Our target is an ArsC family reductase from a Xanthomonadales bacterium.

Here is the target sequence: MKIFGIKNCDKIKKTILWCAQNQRMCYFHDYRVDGTDEELLNHFLKQHPLEELINKKSTTWRNLSDHEKSNLNKNLVINNPTLLIRPIVENNGEITIGFFPEKW

And here is the starting minibinder: NVKEEILEILKEYAKKQPSIAKKIFEDEELAKAFKKMGEVYSEKFKEKGFSEEEKIAFVLLAIYLIEFDDMSLGQKLLRLVQ

A model of the two together, with the target as the first chain:
Amino acid sequence: MKIFGIKNCDKIKKTILWCAQNQRMCYFHDYRVDGTDEELLNHFLKQHPLEELINKKSTTWRNLSDHEKSNLNKNLVINNPTLLIRPIVENNGEITIGFFPEKW
Amino acid sequence: NVKEEILEILKEYAKKQPSIAKKIFEDEELAKAFKKMGEVYSEKFKEKGFSEEEKIAFVLLAIYLIEFDDMSLGQKLLRLVQ
């Protein structure tokens, strides 16, 4: 089970504790430390449209210009990885957006 | 030796254990995680020869590190016992 997000985010801590309580082998990928590139985004985009990957409640999203919001693209996300929802979870090839332990 | 590595980490936090326990038991969700993890890891600790006291210390510290301190070290503890 692979967890994508930001280190020390509350939802990431919750997901890791869930893994511990359910004896799941979990691997963590930090969007900033481990990187966010086009290959990673293309991997998510196979199952989810770009709009579903975006945390519109983030200050990063709110600080975007109207032009940037209207022209959301992969390069904008690569340059601003804190736009991404956390957690994103990959389990047995299925990618879920957000904390949904019933699907894991 | 995996047991020795776990015990060294527990020893580093031994003086903090009362305050760690307080922070965990004050939080309803963390207290539930403590009880659940105590059940889940019970057989692993018996197989590896850890005492009940050492099991309690391990679970408290793992939760504390993940939630409040060094998440990477908390994950390391969990990997070492699995």

Every structure and outcome that follows comes from computational prediction, and no affinity has been measured.

We begin in the binder's third helix, with Glu67 to Met. The glutamate lies against the target's Leu17 and makes a backbone hydrogen bond with its Lys13. The sequence containing Met67 is predicted to bind more tightly, and becomes the current lead. Methionine keeps both contacts and also packs against Lys13, while the binder's Ile63 now reaches Leu17. A flexible, nonpolar chain probably suits the leucine and the lysine's hydrocarbon stem better than a carboxylate does.

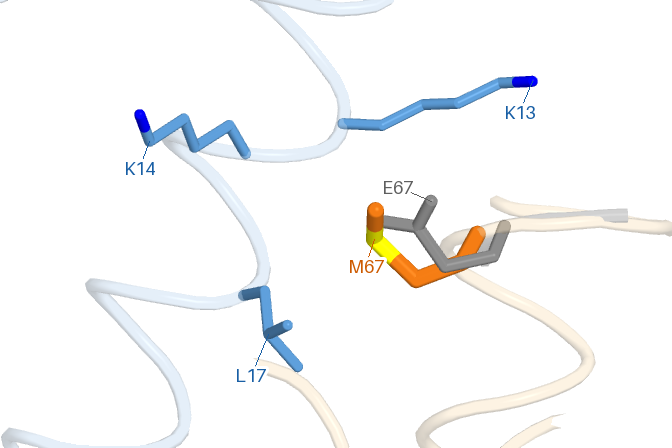
Glu67 to Met, with the old side chain in gray, the new one in orange, and target residues Lys13, Lys14 and Leu17 in blue. The close-ups each come from a single predicted structure, whose polar contacts are dashed; the text counts only contacts that most of the models share.

Now take Met71 to Ile, in the fourth helix. This methionine nestles among the target's Ile12, Lys13, Ile16 and Phe28. For this variant, the predicted affinity declines sharply. The binder docks differently, with isoleucine meeting the target's Tyr27 instead. A shorter, branched side chain may be unable to fill the same space.

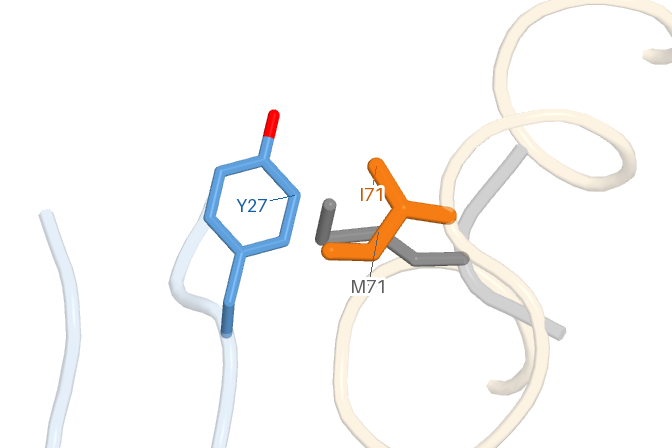
Met71 to Ile near target Tyr27, with the old binder superimposed on the new pose.

In the same helix we try Arg79 to Asn, where the arginine has no stable contact with the target. The variant is expected to bind worse. Asparagine finds no partner either, but the binder shifts: its Val40 and Tyr41 lose their hydrogen bonds, and its Ile63 leaves the target's Leu17. The local contacts don't explain why.

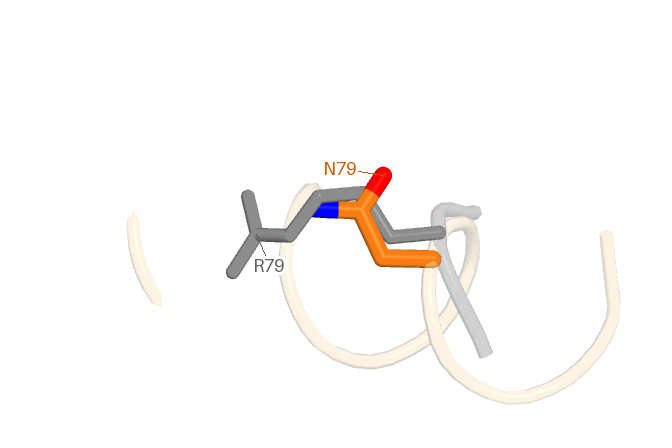
Arg79 to Asn, with the old binder superimposed on the new pose and no target residue close enough to show.

The next design pairs Leu30 to Glu with Met71 to Glu. Leu30, in the second helix, grazes the target's Leu17, and Met71 occupies the patch around its Phe28. Carrying both, the binder is predicted to attach far less firmly. No reliable binding mode emerges. Burying a charge in that greasy patch is plausibly costly, though we cannot separate the two substitutions.

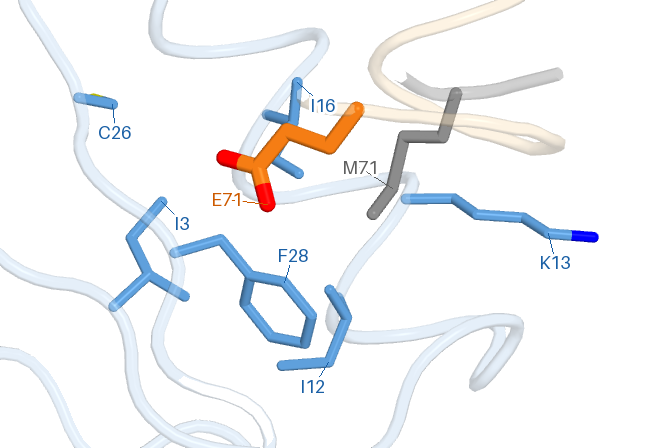
Met71 to Glu, placed on the earlier pose, among target residues including Ile12, Ile16 and Phe28.

Consider Met67 to Phe, where methionine rests on the target's Lys13 and Leu17. The sequence containing Phe67 is predicted to bind much more loosely. The ring keeps these partners, and the binder's Gln82 gains packing on target Met25, but Ala33 and Ile63 lose their hold on target Gln21 and Leu17, respectively. Perhaps the rigid ring nudges the helices out of place.

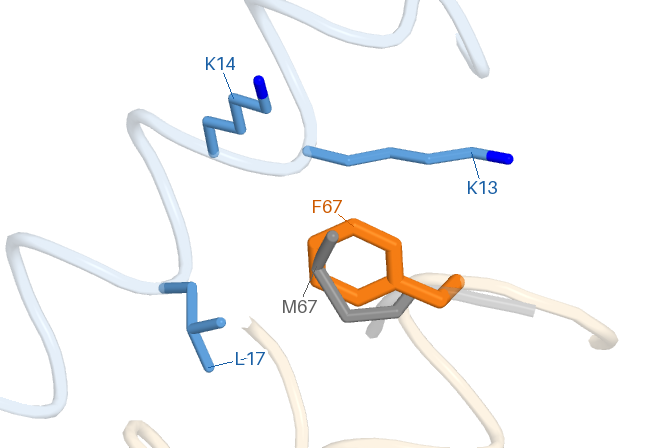
Met67 to Phe beside target Lys13, Lys14 and Leu17.

We then combine Met37 to Ser with Met67 to Ala. Met37, in the second helix, covers the target's Ala20 and Gln21, and Met67 covers its Lys13 and Leu17. Here the computed affinity falls steeply, and the binder cannot be placed with confidence. Shortening both side chains probably removes too much nonpolar surface.

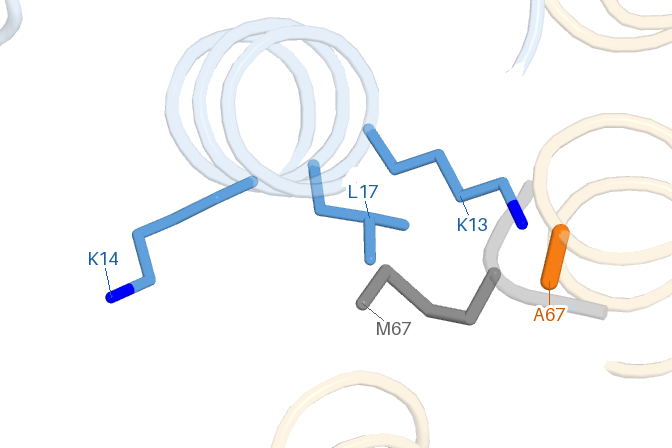
Met67 to Ala beside target Lys13, Lys14 and Leu17.

What about Met67 to Tyr, again replacing the methionine on target Lys13 and Leu17? This variant is expected to bind worse. Tyrosine keeps the same contacts, so they offer no explanation, but both aromatic results suggest that this site prefers a slimmer, more pliable chain.

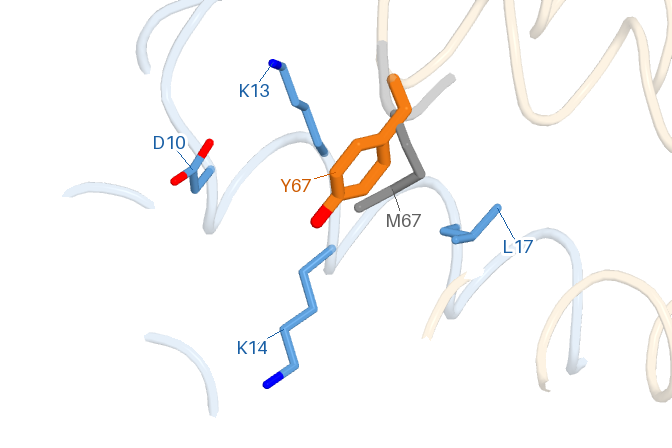
Met67 to Tyr with target Asp10, Lys13, Lys14 and Leu17.

At the binder's C-terminus we try Gln82 to Val. The glutamine only brushes the target's Met25. Carrying valine, the binder is predicted to attach much less firmly. It adopts another pose, with no lasting contact from Val82. So faint an original contact hardly accounts for so large an effect.

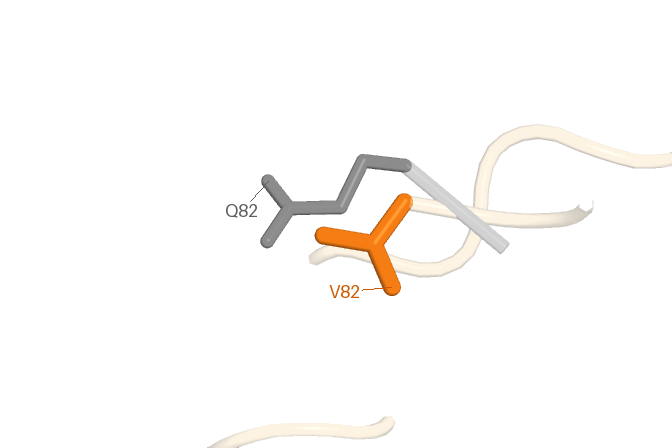
Gln82 to Val, with the old binder superimposed on the new pose and no target residue near enough to draw.

Gln82 to Phe replaces that same light touch on target Met25. This sequence is predicted to bind far more loosely, and yields no dependable pose. With small and large hydrophobic residues both faring poorly, this chain end may prefer to stay polar.

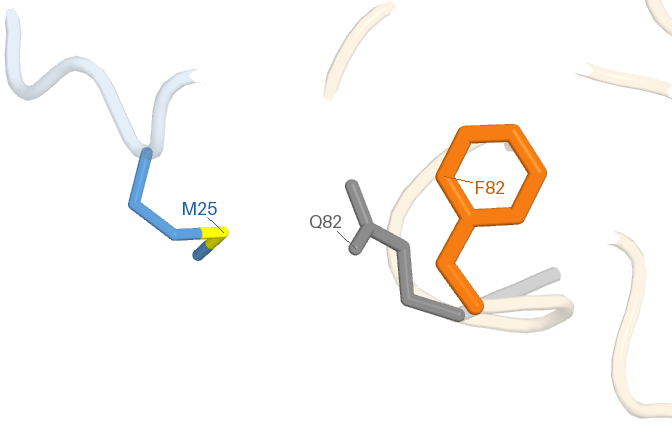
Gln82 to Phe, placed on the earlier pose, near target Met25.

Next come Ala62 to Val, in the third helix, and Arg79 to Asn together. Neither original residue holds a steady contact with the target. For this variant the predicted affinity improves, and both substitutions enter the current lead. Asn79 now packs on the target's Met25 and hydrogen-bonds to its Cys26 backbone. The binder's Tyr41, Gln75 and Leu78 gain packing on target Ala20, Cys26 and Cys19, respectively, while Gln75 leaves Ile16.

Remember that Asn79 alone lowered the predicted affinity. Val62 makes no steady target contact, so it may act within the binder, positioning the fourth helix along the target's strand. We have not seen Val62 on its own.

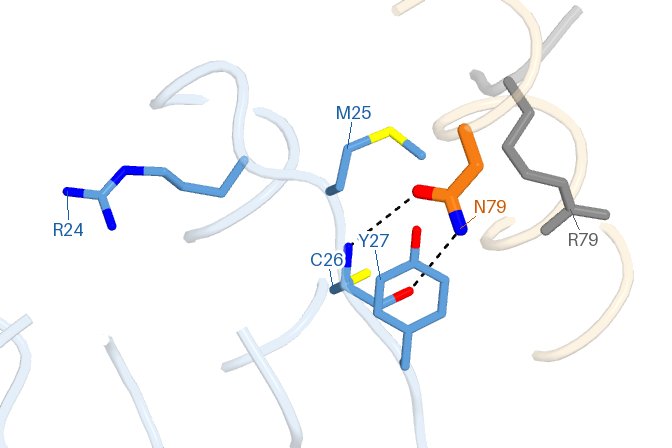
Arg79 to Asn alongside target Arg24, Met25, Cys26 and Tyr27.

From this lead we make Ile66 to Phe. The isoleucine, in the third helix, sits against the target's Lys13 and Ile16. The variant is expected to bind much worse. Phenylalanine retains only Ile16, and the binder's Gln75 and Leu78 come away from target Cys26 and Cys19. The larger ring may wedge the fourth helix off the surface.

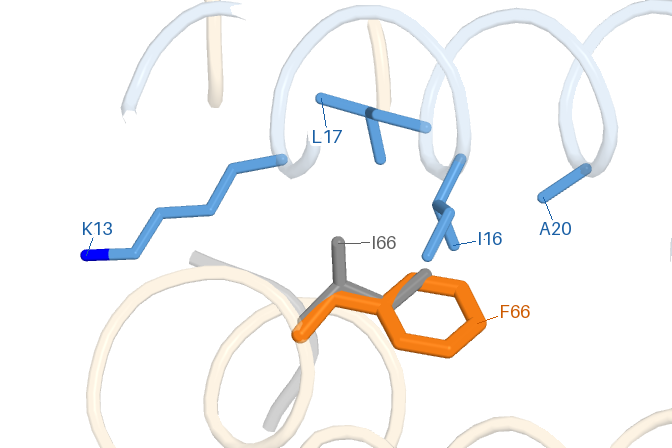
Ile66 to Phe among target Lys13, Ile16, Leu17 and Ala20.

Now we pair Leu30 to Gln with Met37 to Phe. Leu30 skims the target's Leu17, while Met37 lies over its Ala20 and Gln21. Carrying these, the binder is predicted to attach far less firmly, and it has no well-defined placement. The ring could crowd Ala20, or glutamine could unsettle the binder's own packing; either might be responsible.

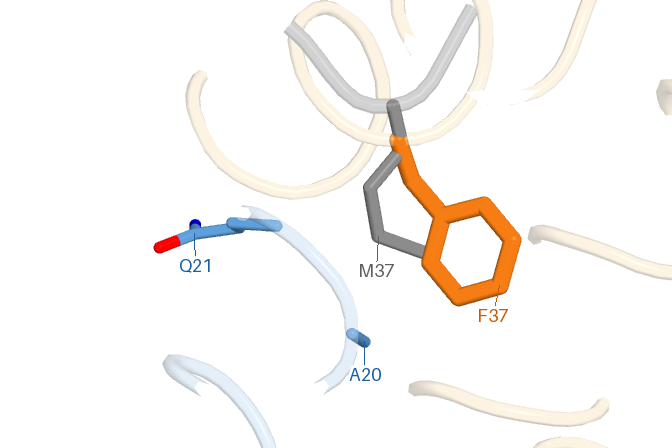
Met37 to Phe next to target Ala20 and Gln21.

Staying in the second helix, we try Lys36 to Asn. The lysine leans on the target's Gln21. The sequence containing Asn36 is predicted to bind more loosely. Asparagine trades that packing for a hydrogen bond to Gln21, while the binder's Gln75 and Leu78 lose their packing on the target cysteines. The new bond apparently does not repay those losses.

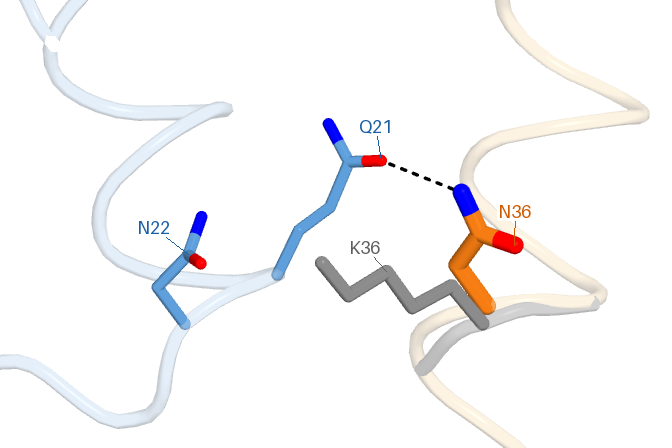
Lys36 to Asn near target Gln21 and Asn22.

Lys36 to Arg changes the same neighbor of target Gln21. For this variant, the computed affinity drops sharply. Arginine keeps the packing and adds a hydrogen bond to the Gln21 backbone. Yet the binder's Ala33 and Met37 lose contact with target Leu17 and Gln21, respectively, and Tyr41 loses its bond to Ala20. Both replacements suggest that a new hydrogen bond here disturbs the fit elsewhere.

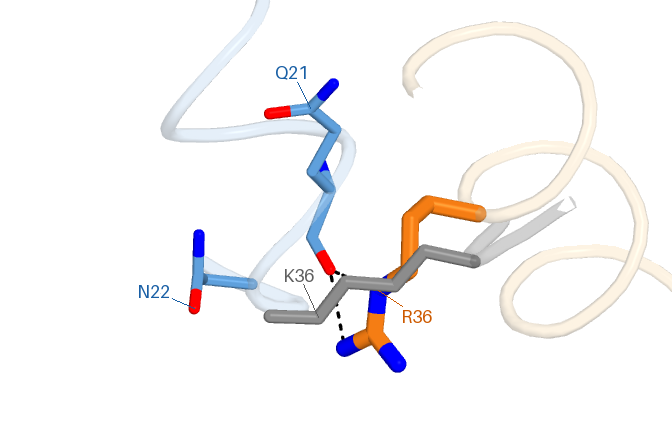
Lys36 to Arg near target Gln21 and Asn22.

Another design joins Ile66 to Pro with Ser72 to Thr. Ile66 contacts the target's Lys13 and Ile16, and Ser72, in the fourth helix, just reaches its Lys7. The variant is expected to bind far worse, and no trustworthy complex emerges. Proline tends to break helices, making it the likelier cause, but neither substitution is tested alone.

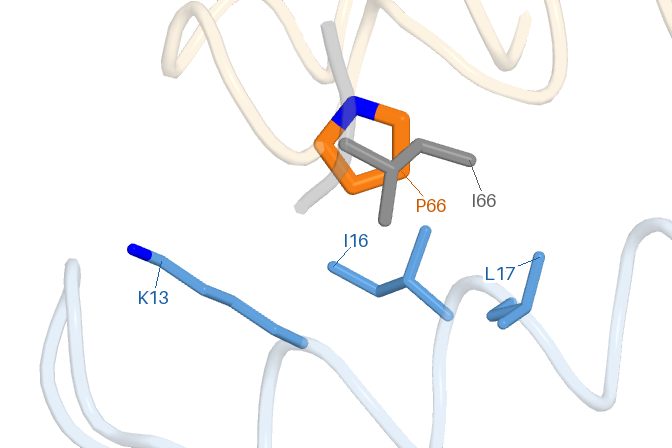
Ile66 to Pro with target Lys13, Ile16 and Leu17.

Take Tyr41 to Lys together with Gln82 to Arg. Tyr41 packs on the target's Ala20 and Gln23 and hydrogen-bonds to the Ala20 backbone; Gln82 by now rests on target Gln23 and Met25. Carrying this pair, the binder is predicted to attach much less firmly. Arg82 keeps Met25 and bonds to the target's Arg24 backbone, but Lys41 holds nothing steadily, and the binder's Gln75 and Leu78 lose their cysteine packing. Losing the tyrosine's double role is a plausible, unproven cause.

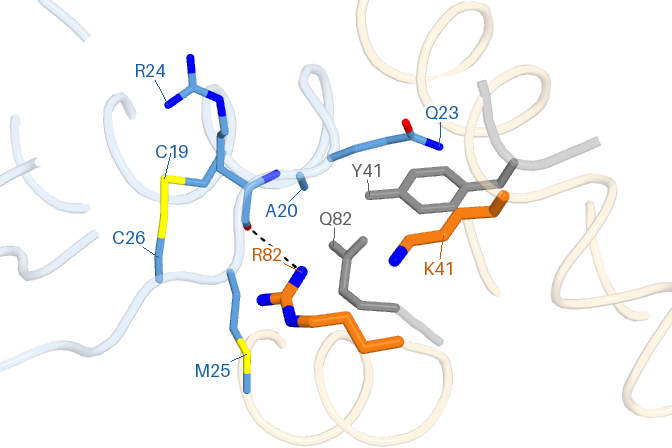
Tyr41 to Lys and Gln82 to Arg, with target residues including Ala20, Gln23, Arg24 and Met25.

Then we have Ser72 to Glu with Gln75 to Arg. Ser72 grazes the target's Lys7, while Gln75 packs on its Cys26 and hydrogen-bonds to that residue's backbone. This sequence is predicted to bind far more loosely. The binder sits differently, and neither new residue keeps a stable contact. The two charged side chains may fit poorly where a neutral amide met the strand.

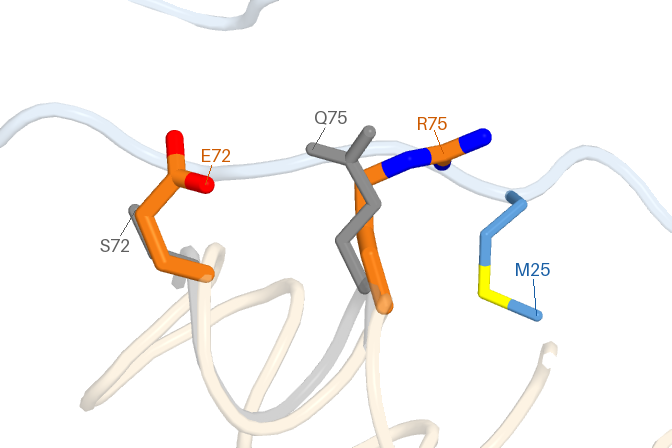
Ser72 to Glu and Gln75 to Arg near target Met25, with the old binder superimposed on the new pose.

Now consider Ser72 to Asn, again changing the serine that brushes target Lys7. For this variant the predicted affinity improves, and it becomes the current lead. Asparagine lightly touches the target's Lys7 and Phe28, and the binder's Gln75 moves its hydrogen bond from the backbone of Cys26 to that of Phe28. The benefit may come from repositioning Gln75, since Asn72 itself touches so little.

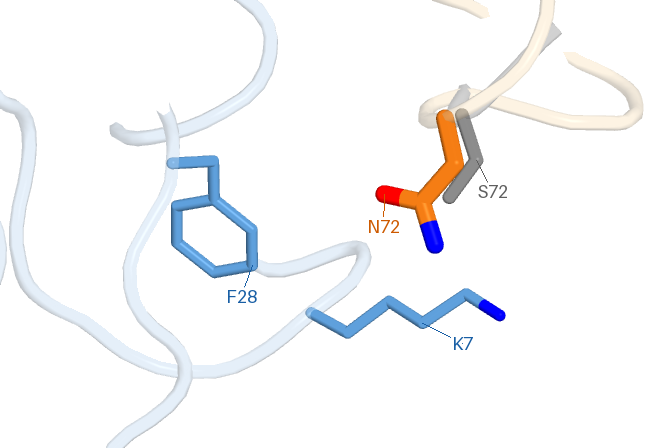
Ser72 to Asn beside target Lys7 and Phe28.

That is our best design overall. It carries Ala62 to Val, Glu67 to Met, Ser72 to Asn and Arg79 to Asn, and is predicted to bind far better than the start, with a confidently modelled interface.

Its sequence is: NVKEEILEILKEYAKKQPSIAKKIFEDEELAKAFKKMGEVYSEKFKEKGFSEEEKIAFVLLVIYLIMFDDMNLGQKLLNLVQ

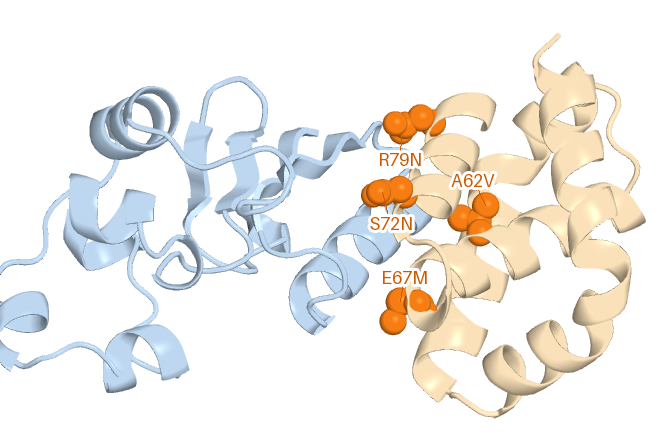
The whole final complex, with the target in pale blue, the binder in pale orange and the side chains that differ from the start as orange spheres.

So what does this target want? The predictions favor nonpolar, nonaromatic side chains over its helix from Ile12 to Gln21: the binder's Met67 on Lys13 and Leu17, Ile66 on Lys13 and Ile16, and Met71 reaching across to Phe28, supported by Ala33, Met37, Ile63 and Leu78. They favor keeping the binder's Lys36 against target Gln21, and its Val40 and Tyr41 packed and hydrogen-bonded around target Ala20 and Gln23. Along the target's stretch from Arg24 to Phe28, they favor neutral amides that bond to the backbone: Gln75, Gln82 and Asn79, the last in company with Val62, and with Asn72 nearby.

They disfavor aromatic rings at binder positions 66 and 67, isoleucine at 71 and hydrophobic residues at 82. Proline in the third helix and new charges at 41, 71, 72 or 75 also look risky, though we saw those only in pairs. And in these models, an extra hydrogen bond is no bargain when contacts elsewhere are lost.